Redesigning a minibinder for the transcriptional regulator MraZ, one step at a time

The target is the transcriptional regulator MraZ from a Syntrophobacteraceae bacterium.

Target sequence: MGNSGSSLFRGQSLHYLDEKGRLRVPTRFRDVLKKEDNDTLVLTMMGDCLVAYPHGAWQKIEEKALELSQIKPQQRAFMRYVVSSAVECEFDKQGRILIPPVLRDNVGLEKEAFLAGMLTTFEIWAKSKWDEQLKWSKANFQQMAEEMANFGL

Starting binder sequence: DDDESDEEVLKFIRKFFEKADKAFDKFLEKLEAKGEPFPPFSFFRQLLQNRLLDQFEEEFGRVPTKEELEEMVRQFNEMEDKYLERLDQ

Structure prediction before any mutation:
């Protein structure tokens, strides 16, 4: 049983926010955080979704932002918005984080949240927004898999 | 001291993403030929992530380290940048 899957964020799932805007983070994702001694997440906006960074991953973003003079002006402006909109969230005893209203409003997050693992981070989408972008792509899902296979993936 | 082992993993990751870039480019060409819109990159990334992790375990008999995951993320970000540039055209 060589399962170390809880060392990374993998998979997709649907979750629900409560009336106060709290999201219970799935156990498999919380287990990743526990293995890295993380008890907080940093949330920020990235286009149409929120990205949740463990403390260590966020520190790397901050380090990169300190190198702004080495980045093109457009990338520098984007990084400043990402950093300035970031909110640190703590887990309560039930494994929930409060997603601030300003972040929820900006990505259209209401009751239904779709979580997608991204190895070192995960994304939080309004389900309606995720579904809008997904609905036609199911027909193309098989074609992408076929192209992957054609190149030995 | 461990540079040779790290180099083998980096070569594996680079090779996977070279193939992934080609497969992705071919797929997008077919969507363009049909006049179909592109879906969000996160959707394609989920497919590629699963294959990458499966092939990594097959090759090395273990899960990736934190640093190796970070390299994989860098490569996915590069793919996404190319994808976003293509959307703007």
């Amino acid at each position: 049983m060589g399962n170390s899957g809880s060392s990374l964020f993998r998979g997709q799932s649907l979750h629900y926010l409560d009336e106060k805007g709290r999201l219970r983070v799935p156990t498999r994702f919380r287990d990743v955080l526990k293995k890295e001694d993380n008890d907080t997440l940093v949330l920020t906006m990235m286009g149409d979704c929120l990205v949740a960074y463990p403390h260590g991953a966020w520190q790397k973003i901050e380090e990169k932002a300190l190198e702004l003079s080495q980045i093109k002006p457009q990338q520098r402006a984007f990084m400043r918005y990402v950093v300035s909109s970031a909110v640190e969230c703590e887990f309560d005893k039930q494994g929930r984080i409060l997603i601030p209203p300003v972040l929820r409003d900006n990505v259209g997050l209401e009751k239904e949240a779709f979580l997608a693992g991204m190895l070192t981070t995960f994304e939080i989408w309004a389900k309606s927004k995720w579904d809008e972008q997904l609905k036609w792509s199911k027909a193309n899902f098989q074609q992408m898999a076929e192209e992957m296979a054609n190149f030995g993936l | 001291d461990d540079d040779e082992s790290d180099e083998e993993v980096l070569k594996f990751i680079r090779k996977f993403f070279e193939k992934a870039d080609k497969a992705f480019d071919k797929f997008l060409e077919k969507l363009e030929a049909k006049g179909e819109p592109f879906p969000p990159f996160s959707f394609f990334r989920q497919l590629l992530q699963n294959r990458l992790l499966d092939q990594f375990e097959e090759e090395f008999g273990r899960v990736p380290t934190k640093e190796e995951l970070e390299e994989m993320v860098r490569q996915f970000n590069e793919m996404e940048d190319k994808y976003l540039e293509r959307l703007d055209q």

Every structure, contact and change in binding described here comes from computer modelling, not from an experiment, and should be read as a prediction.

Problem: The first substitution is Ser42 to Leu, at the start of the binder's second helix. If it were adopted, would it be worth keeping for binding purposes?

Solution: Yes, predicted binding improves with it, and Leu42 is carried forward. In the starting design, Ser42 makes a hydrogen bond to the target's Glu123. Leu42 gives that up and packs against the target's Trp125, Trp130 and Gln133 instead. The likely reason is that a greasy side chain suits a surface containing two tryptophans better than a small polar one does.

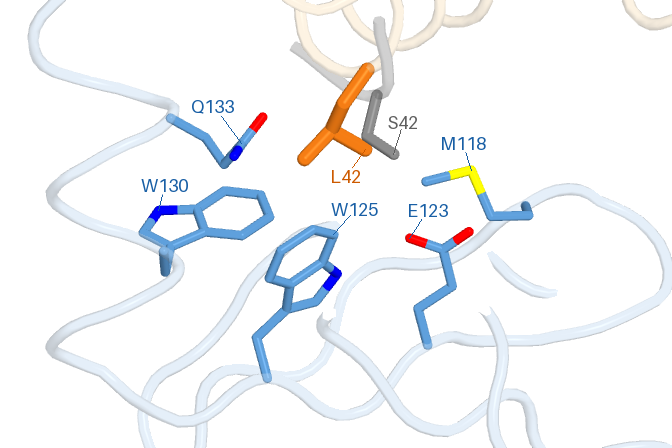
Close-up of Ser42 to Leu, with the old side chain in gray, the new one in orange and the target's Met118, Glu123, Trp125, Trp130 and Gln133 in blue. Throughout, dashed lines are the polar contacts of just the one model drawn; the text follows the consensus of the predictions, so the two can differ.

Problem: The next step moves to the binder's third helix, with Phe76 to Ile. Characterise its predicted binding outcome.

Solution: Impaired binding, by the model's estimate, so Phe76 stays. The phenylalanine packs on the target's Leu119, while the isoleucine has only slight contact with it. Elsewhere, the binder's Arg45 also loses a hydrogen bond to the backbone of the target's Met118. A plausible reading is that the smaller, non-aromatic side chain fills less of the space beside Leu119.

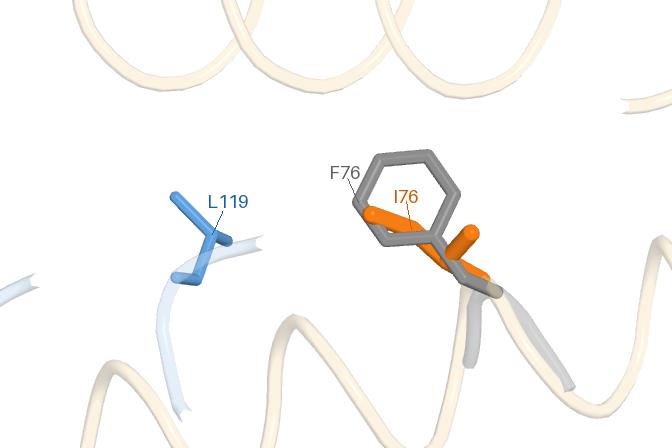
Close-up of Phe76 to Ile, showing the target's Leu119.

Problem: Back in the second helix, beside Leu42, the substitution is Phe43 to Gly. Does this variant outperform the best design so far at binding?

Solution: Yes, it is predicted to outperform, and Gly43 joins Leu42 in the best design so far. This is surprising on paper, because glycine has no side chain to pack with and usually makes a helix less stable. Phe43 packs on the target's Ser137; Gly43 makes only marginal contact with the target's Leu134 and Trp136. Nearby, the binder's Leu47 gains packing on Met144, while Leu31 loses its packing on Trp136. These contacts don't account for the gain. At most, they suggest that the phenylalanine was contributing little here.

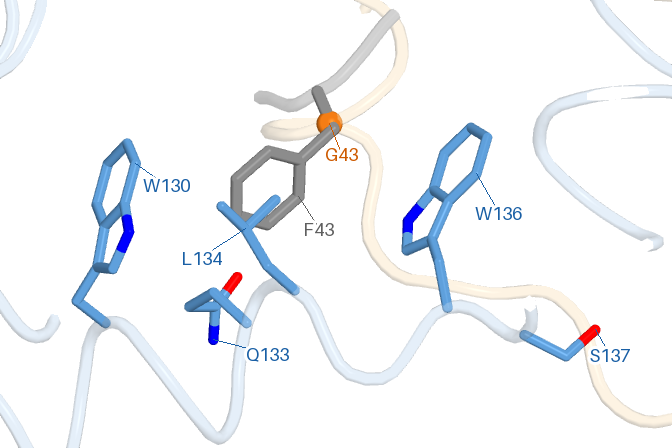
Close-up of Phe43 to Gly, showing the target's Trp130, Gln133, Leu134, Trp136 and Ser137.

Problem: One residue along the same helix, the substitution is Phe44 to Tyr, which adds a hydroxyl group to the ring. Would you keep the variant or drop it?

Solution: Either way; predicted binding doesn't shift, and the best design so far keeps Phe44. The phenylalanine packs on the target's Trp136 and Met144. The tyrosine keeps Met144 but exchanges Trp136 for Met148. Both side chains are large and aromatic, which may be why one serves about as well as the other.

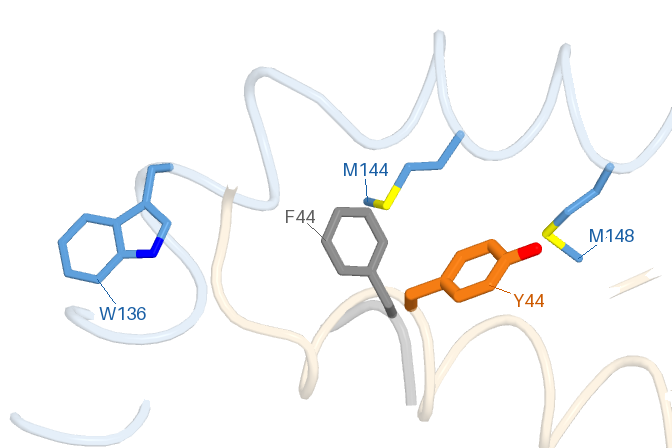
Close-up of Phe44 to Tyr, showing the target's Trp136, Met144 and Met148.

Problem: In the third helix, the substitution is Lys66 to Gln, which removes a positive charge. Does it weaken or strengthen binding to the target?

Solution: Neither; predicted binding holds steady, and Lys66 remains. The lysine forms a salt bridge with the target's Glu36. The glutamine cannot, and it only grazes the target's Ser7 and Thr120. Since losing the salt bridge costs nothing noticeable, that charge pair probably adds little to the modelled binding.

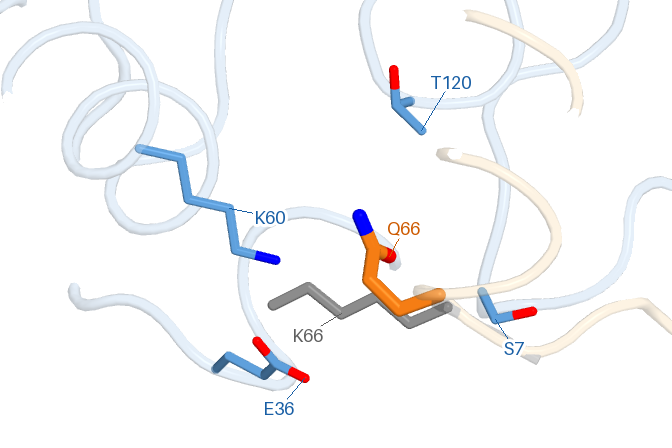
Close-up of Lys66 to Gln, showing the target's Ser7, Glu36, Lys60 and Thr120.

Problem: This step makes two substitutions at once: Leu48 to Asp in the second helix and Lys66 to Arg in the third. What happens to affinity for the target when both are introduced into the binder?

Solution: Predicted affinity falls sharply, and neither substitution is kept. Leu48 packs on the target's Met148, whereas Asp48 has only faint contact with Met144 and Met148. Arg66 keeps the salt bridge with the target's Glu36 and adds a hydrogen bond to the backbone of Ser7. Leu42 also loses its packing on Trp130 and Gln133. The likelier culprit is the negative charge placed beside methionines, but the two changes came together, so the blame can't be assigned with certainty.

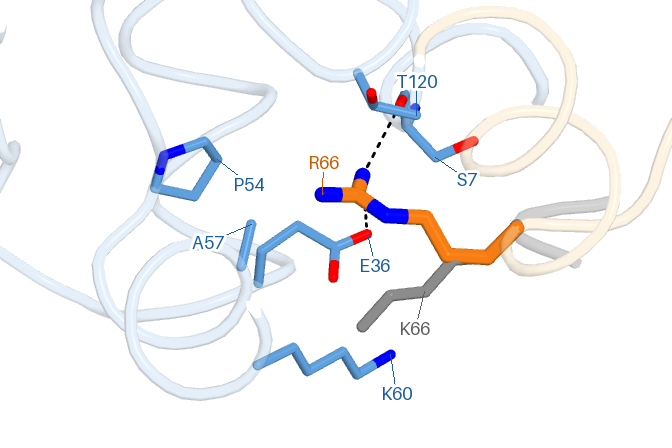
Close-up of Lys66 to Arg, showing the target's Ser7, Glu36, Pro54, Ala57, Lys60 and Thr120.

Problem: Another pair follows: Leu47 to Phe in the second helix and Lys66 to Trp in the third. If both were adopted, would they be worth keeping for binding purposes?

Solution: Yes, predicted binding improves with the pair, and both are carried forward. Leu47 packs on the target's Met144 and Met148; Phe47 holds those and adds Phe141 and Ala145. Lys66 gives up its salt bridge with Glu36, and Trp66 packs on the target's Phe9, Val32, Pro54 and Thr120. Larger aromatic side chains covering more nonpolar surface would explain the gain, though this step alone doesn't show how much each one contributes.

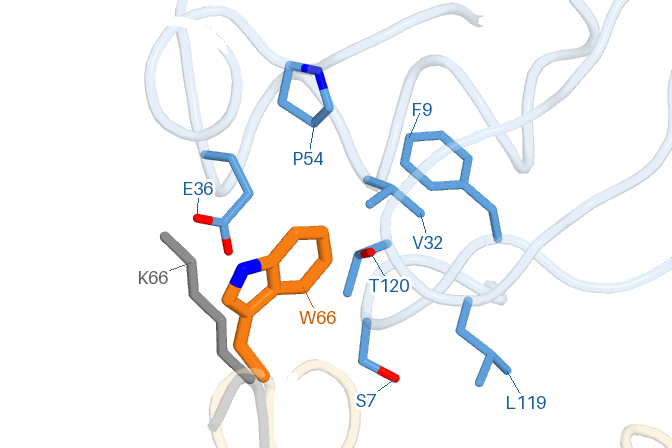
Close-up of Lys66 to Trp, showing the target's Ser7, Phe9, Val32, Glu36, Pro54, Leu119 and Thr120.

Problem: The next pair is Phe27 to Tyr in the first helix and Leu53 to Phe in the second. Characterise their predicted binding outcome.

Solution: Severely impaired binding, according to the model, so Phe27 and Leu53 both stay. Phe27 packs on the target's Trp136, Gln143, Met144 and Glu147, and Leu53 packs on Leu8, Arg10 and Leu119. With the two substitutions in place, the model can't settle on a reliable position for either new side chain. One or both may fit poorly where the original sat, but nothing here separates their effects.

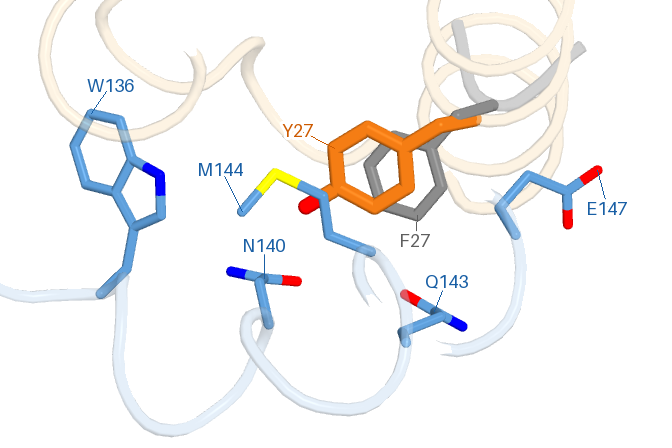
Close-up of Phe27 to Tyr, showing the target's Trp136, Asn140, Gln143, Met144 and Glu147.

Problem: In the second helix, the substitution is Arg45 to Gln. Does this variant outperform the best design so far at binding?

Solution: No, it is predicted to underperform, and Arg45 stays. The local contacts point the other way: Arg45 hardly meets the target's Met118, while Gln45 packs on it. Some contacts are lost at a distance, including Leu42 with Leu134 and Arg51 with Leu153, but others are gained. The contacts leave this result unexplained.

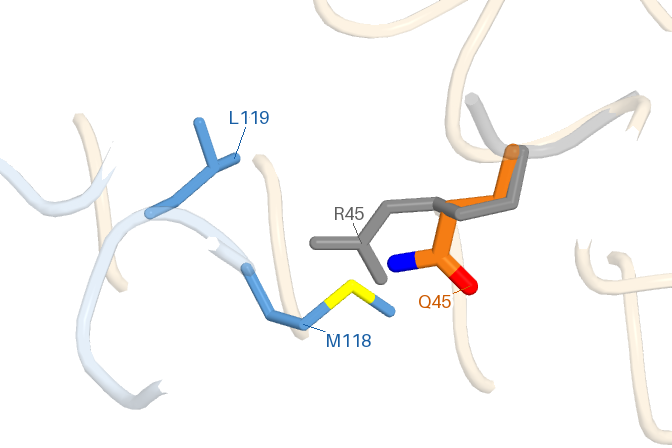
Close-up of Arg45 to Gln, showing the target's Met118 and Leu119.

Problem: Position 47 in the second helix comes up again, this time with Phe47 to Met. Would you keep the variant or drop it?

Solution: Drop it; predicted binding suffers, and Phe47 remains. Met47 still packs on everything Phe47 reached, namely the target's Phe141, Met144, Ala145 and Met148, and it adds Trp136. A longer list of contacts is clearly no guarantee of better binding. What the methionine lacks is the aromatic ring, which may be what this site rewards.

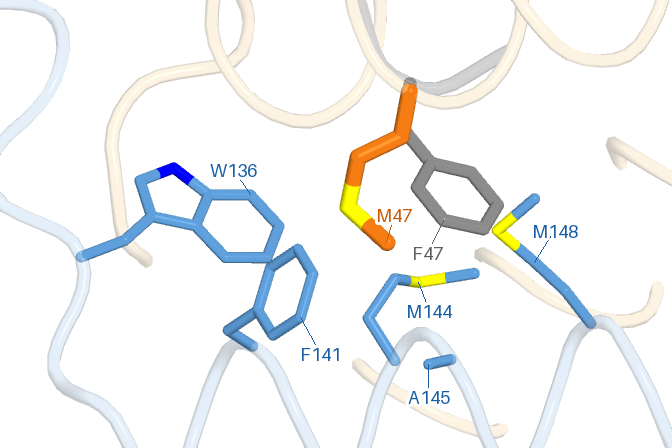
Close-up of Phe47 to Met, showing the target's Trp136, Phe141, Met144, Ala145 and Met148.

Problem: Towards the far end of the second helix, the substitution is Glu57 to Val. Does it weaken or strengthen binding to the target?

Solution: Neither; predicted binding is steady, and Glu57 is retained. The glutamate has only slight contact with the target's Met1 and Arg10, and the valine has no lasting contact at all. With so little at stake in either case, a neutral result is unsurprising.

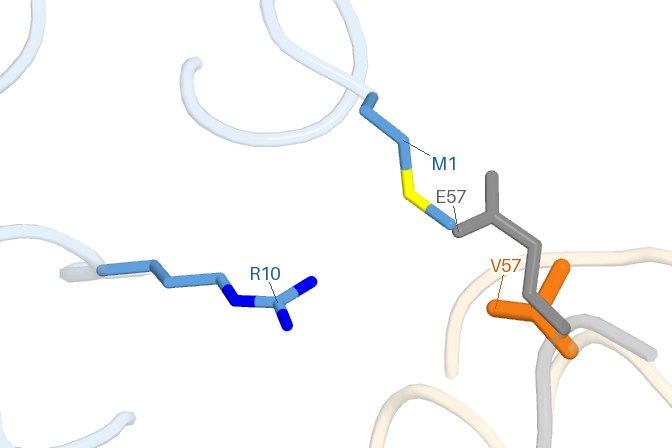
Close-up of Glu57 to Val, showing the target's Met1 and Arg10.

Problem: Position 66 in the third helix returns with Trp66 to Glu. What happens to affinity for the target when it is introduced into the binder?

Solution: Predicted affinity falls, so Trp66 stays. The tryptophan packs on the target's Phe9, Val32, Pro54 and Thr120. The glutamate loses all four and only skims Lys60. A small, charged side chain probably can't replace a broad aromatic one on this largely nonpolar patch.

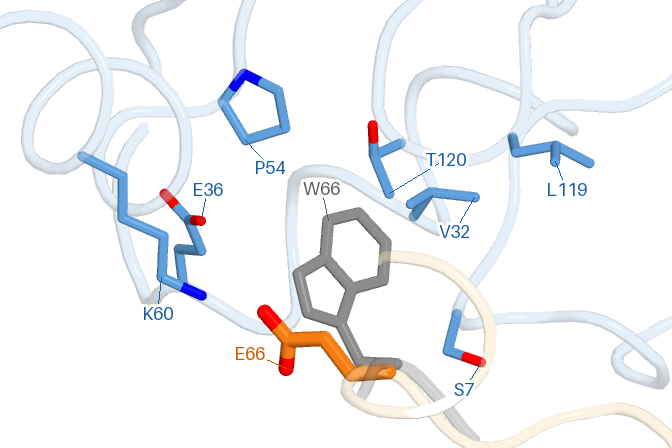
Close-up of Trp66 to Glu, showing the target's Ser7, Val32, Glu36, Pro54, Lys60, Leu119 and Thr120.

Problem: Also in the third helix, the substitution is Leu69 to Glu. If it were adopted, would it be worth keeping for binding purposes?

Solution: No, predicted binding declines steeply with it, and Leu69 stays. Both side chains pack on the target's Leu8 and Leu119, so the difference lies in what touches them. A negative charge pressed against two leucines is probably costly. Nearby, Leu53 loses its packing on Leu8, and Trp66 loses its packing on Val32.

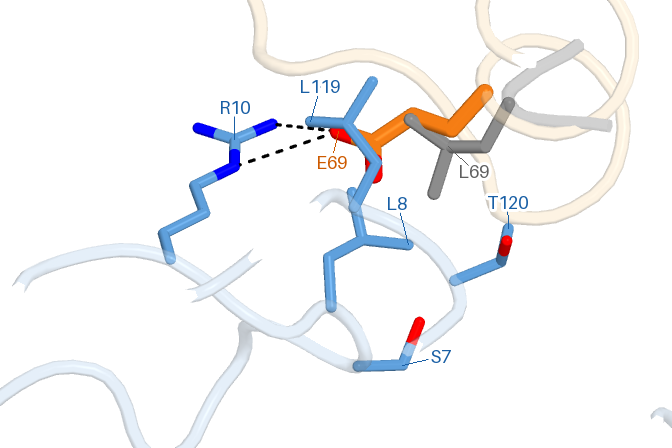
Close-up of Leu69 to Glu, showing the target's Ser7, Leu8, Arg10, Leu119 and Thr120.

Problem: In the second helix, the substitution is Arg51 to Gln, which exchanges a charged side chain for a neutral one. Characterise its predicted binding outcome.

Solution: Unchanged binding, as far as the model can tell, and the best design so far keeps Arg51. Both side chains pack on the target's Leu153 and hydrogen-bond to its backbone. Glutamine seems able to do the same job, with no sign that the positive charge matters here.

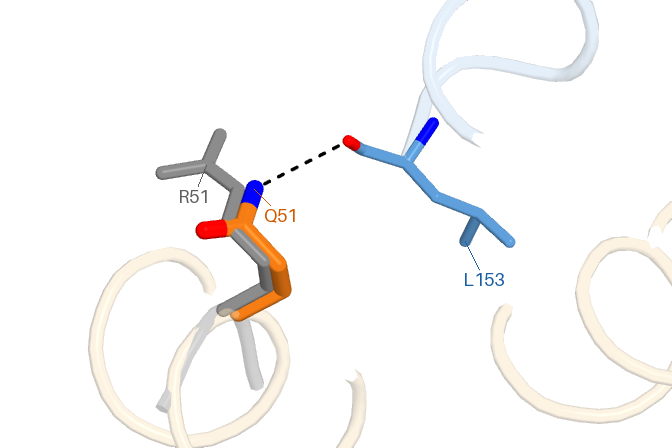
Close-up of Arg51 to Gln, showing the target's Leu153.

Problem: Position 45 in the second helix is tried again, now with Arg45 to Val. Does this variant outperform the best design so far at binding?

Solution: No, it is predicted to underperform, and Arg45 stays. Arginine and valine alike have only a light touch on the target's Met118, so the contacts again don't explain the loss. Glutamine also does worse here, and both replacements remove a positive charge. That may matter, but it is only a guess.

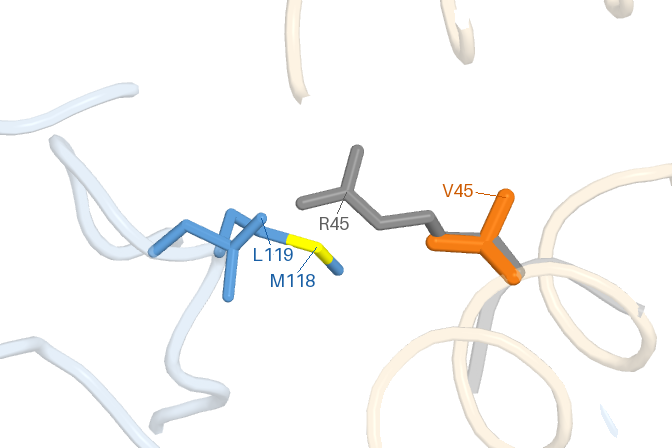
Close-up of Arg45 to Val, showing the target's Met118 and Leu119.

Problem: In the first helix, the substitution is Lys26 to Gln. Would you keep the variant or drop it?

Solution: Either way; predicted binding doesn't shift, and Lys26 remains. The lysine packs on the target's Glu147 and Phe151. The glutamine still packs on Phe151 and makes a hydrogen bond to Glu147. One polar arrangement appears to stand in for the other.

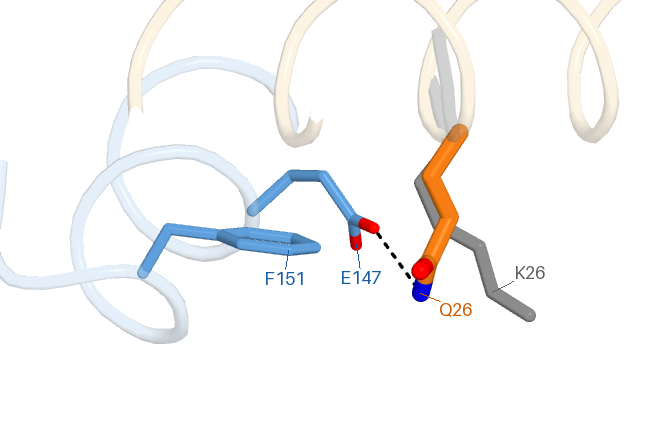
Close-up of Lys26 to Gln, showing the target's Glu147 and Phe151.

Problem: Position 48 in the second helix is revisited with Leu48 to Arg. Does it weaken or strengthen binding to the target?

Solution: It weakens predicted binding greatly, so Leu48 stays. In the best design so far, Leu48 makes only light contact with the target's Met148 and Leu153, and Arg48 is just as light on Met144 and Met148. However, the binder's whole modelled placement shifts, and Phe27 and Leu42 lose packing on Trp136 and Leu134 respectively. A long, charged side chain is probably hard to accommodate here.

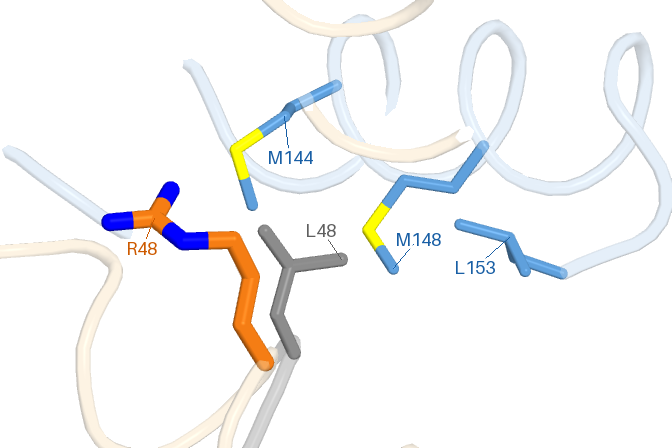
Close-up of Leu48 to Arg, showing the target's Met144, Met148 and Leu153.

The overall best design therefore carries four substitutions: Ser42 to Leu, Phe43 to Gly, Leu47 to Phe and Lys66 to Trp. It is predicted to bind far better than the starting design.

Final binder sequence: DDDESDEEVLKFIRKFFEKADKAFDKFLEKLEAKGEPFPPFLGFRQFLQNRLLDQFEEEFGRVPTWEELEEMVRQFNEMEDKYLERLDQ

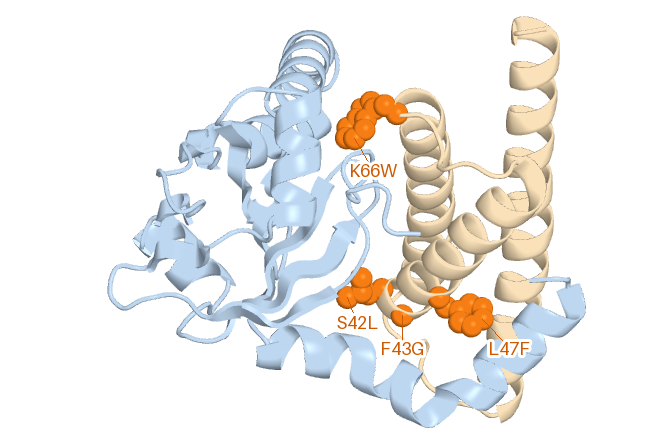
The whole final complex, with the target in pale blue, the binder in pale orange and the side chains that differ from the start as orange spheres.

What does this target want from a binder? Above all, the predictions favor nonpolar side chains at the central positions. Position 42 favors leucine over serine, against the target's Trp125 and Trp130. Position 47 favors phenylalanine over methionine, near Phe141, Met144 and Met148. Position 66 favors tryptophan, over Phe9, Val32 and Pro54; glutamate is worse there. The gains at 47 and 66 arrived together, so their separate shares remain unknown, although replacing either aromatic afterwards lowers predicted binding.

Leucine is favored at 69 and phenylalanine at 76, both against Leu119. Leucine is also favored at 48, where arginine does great harm and aspartate appeared in a pair that did the same. The clearest thing to avoid is a charge at 48 or 69. Phe27 and Leu53 are best left alone, since changing them together is predicted to be very damaging, though which change matters is unresolved.

Two preferences lack a clear explanation: glycine over phenylalanine at 43, and arginine over glutamine or valine at 45. Positions 26, 44, 51 and 57 tolerated the single changes tried, which makes them reasonable places to adjust other properties of the binder.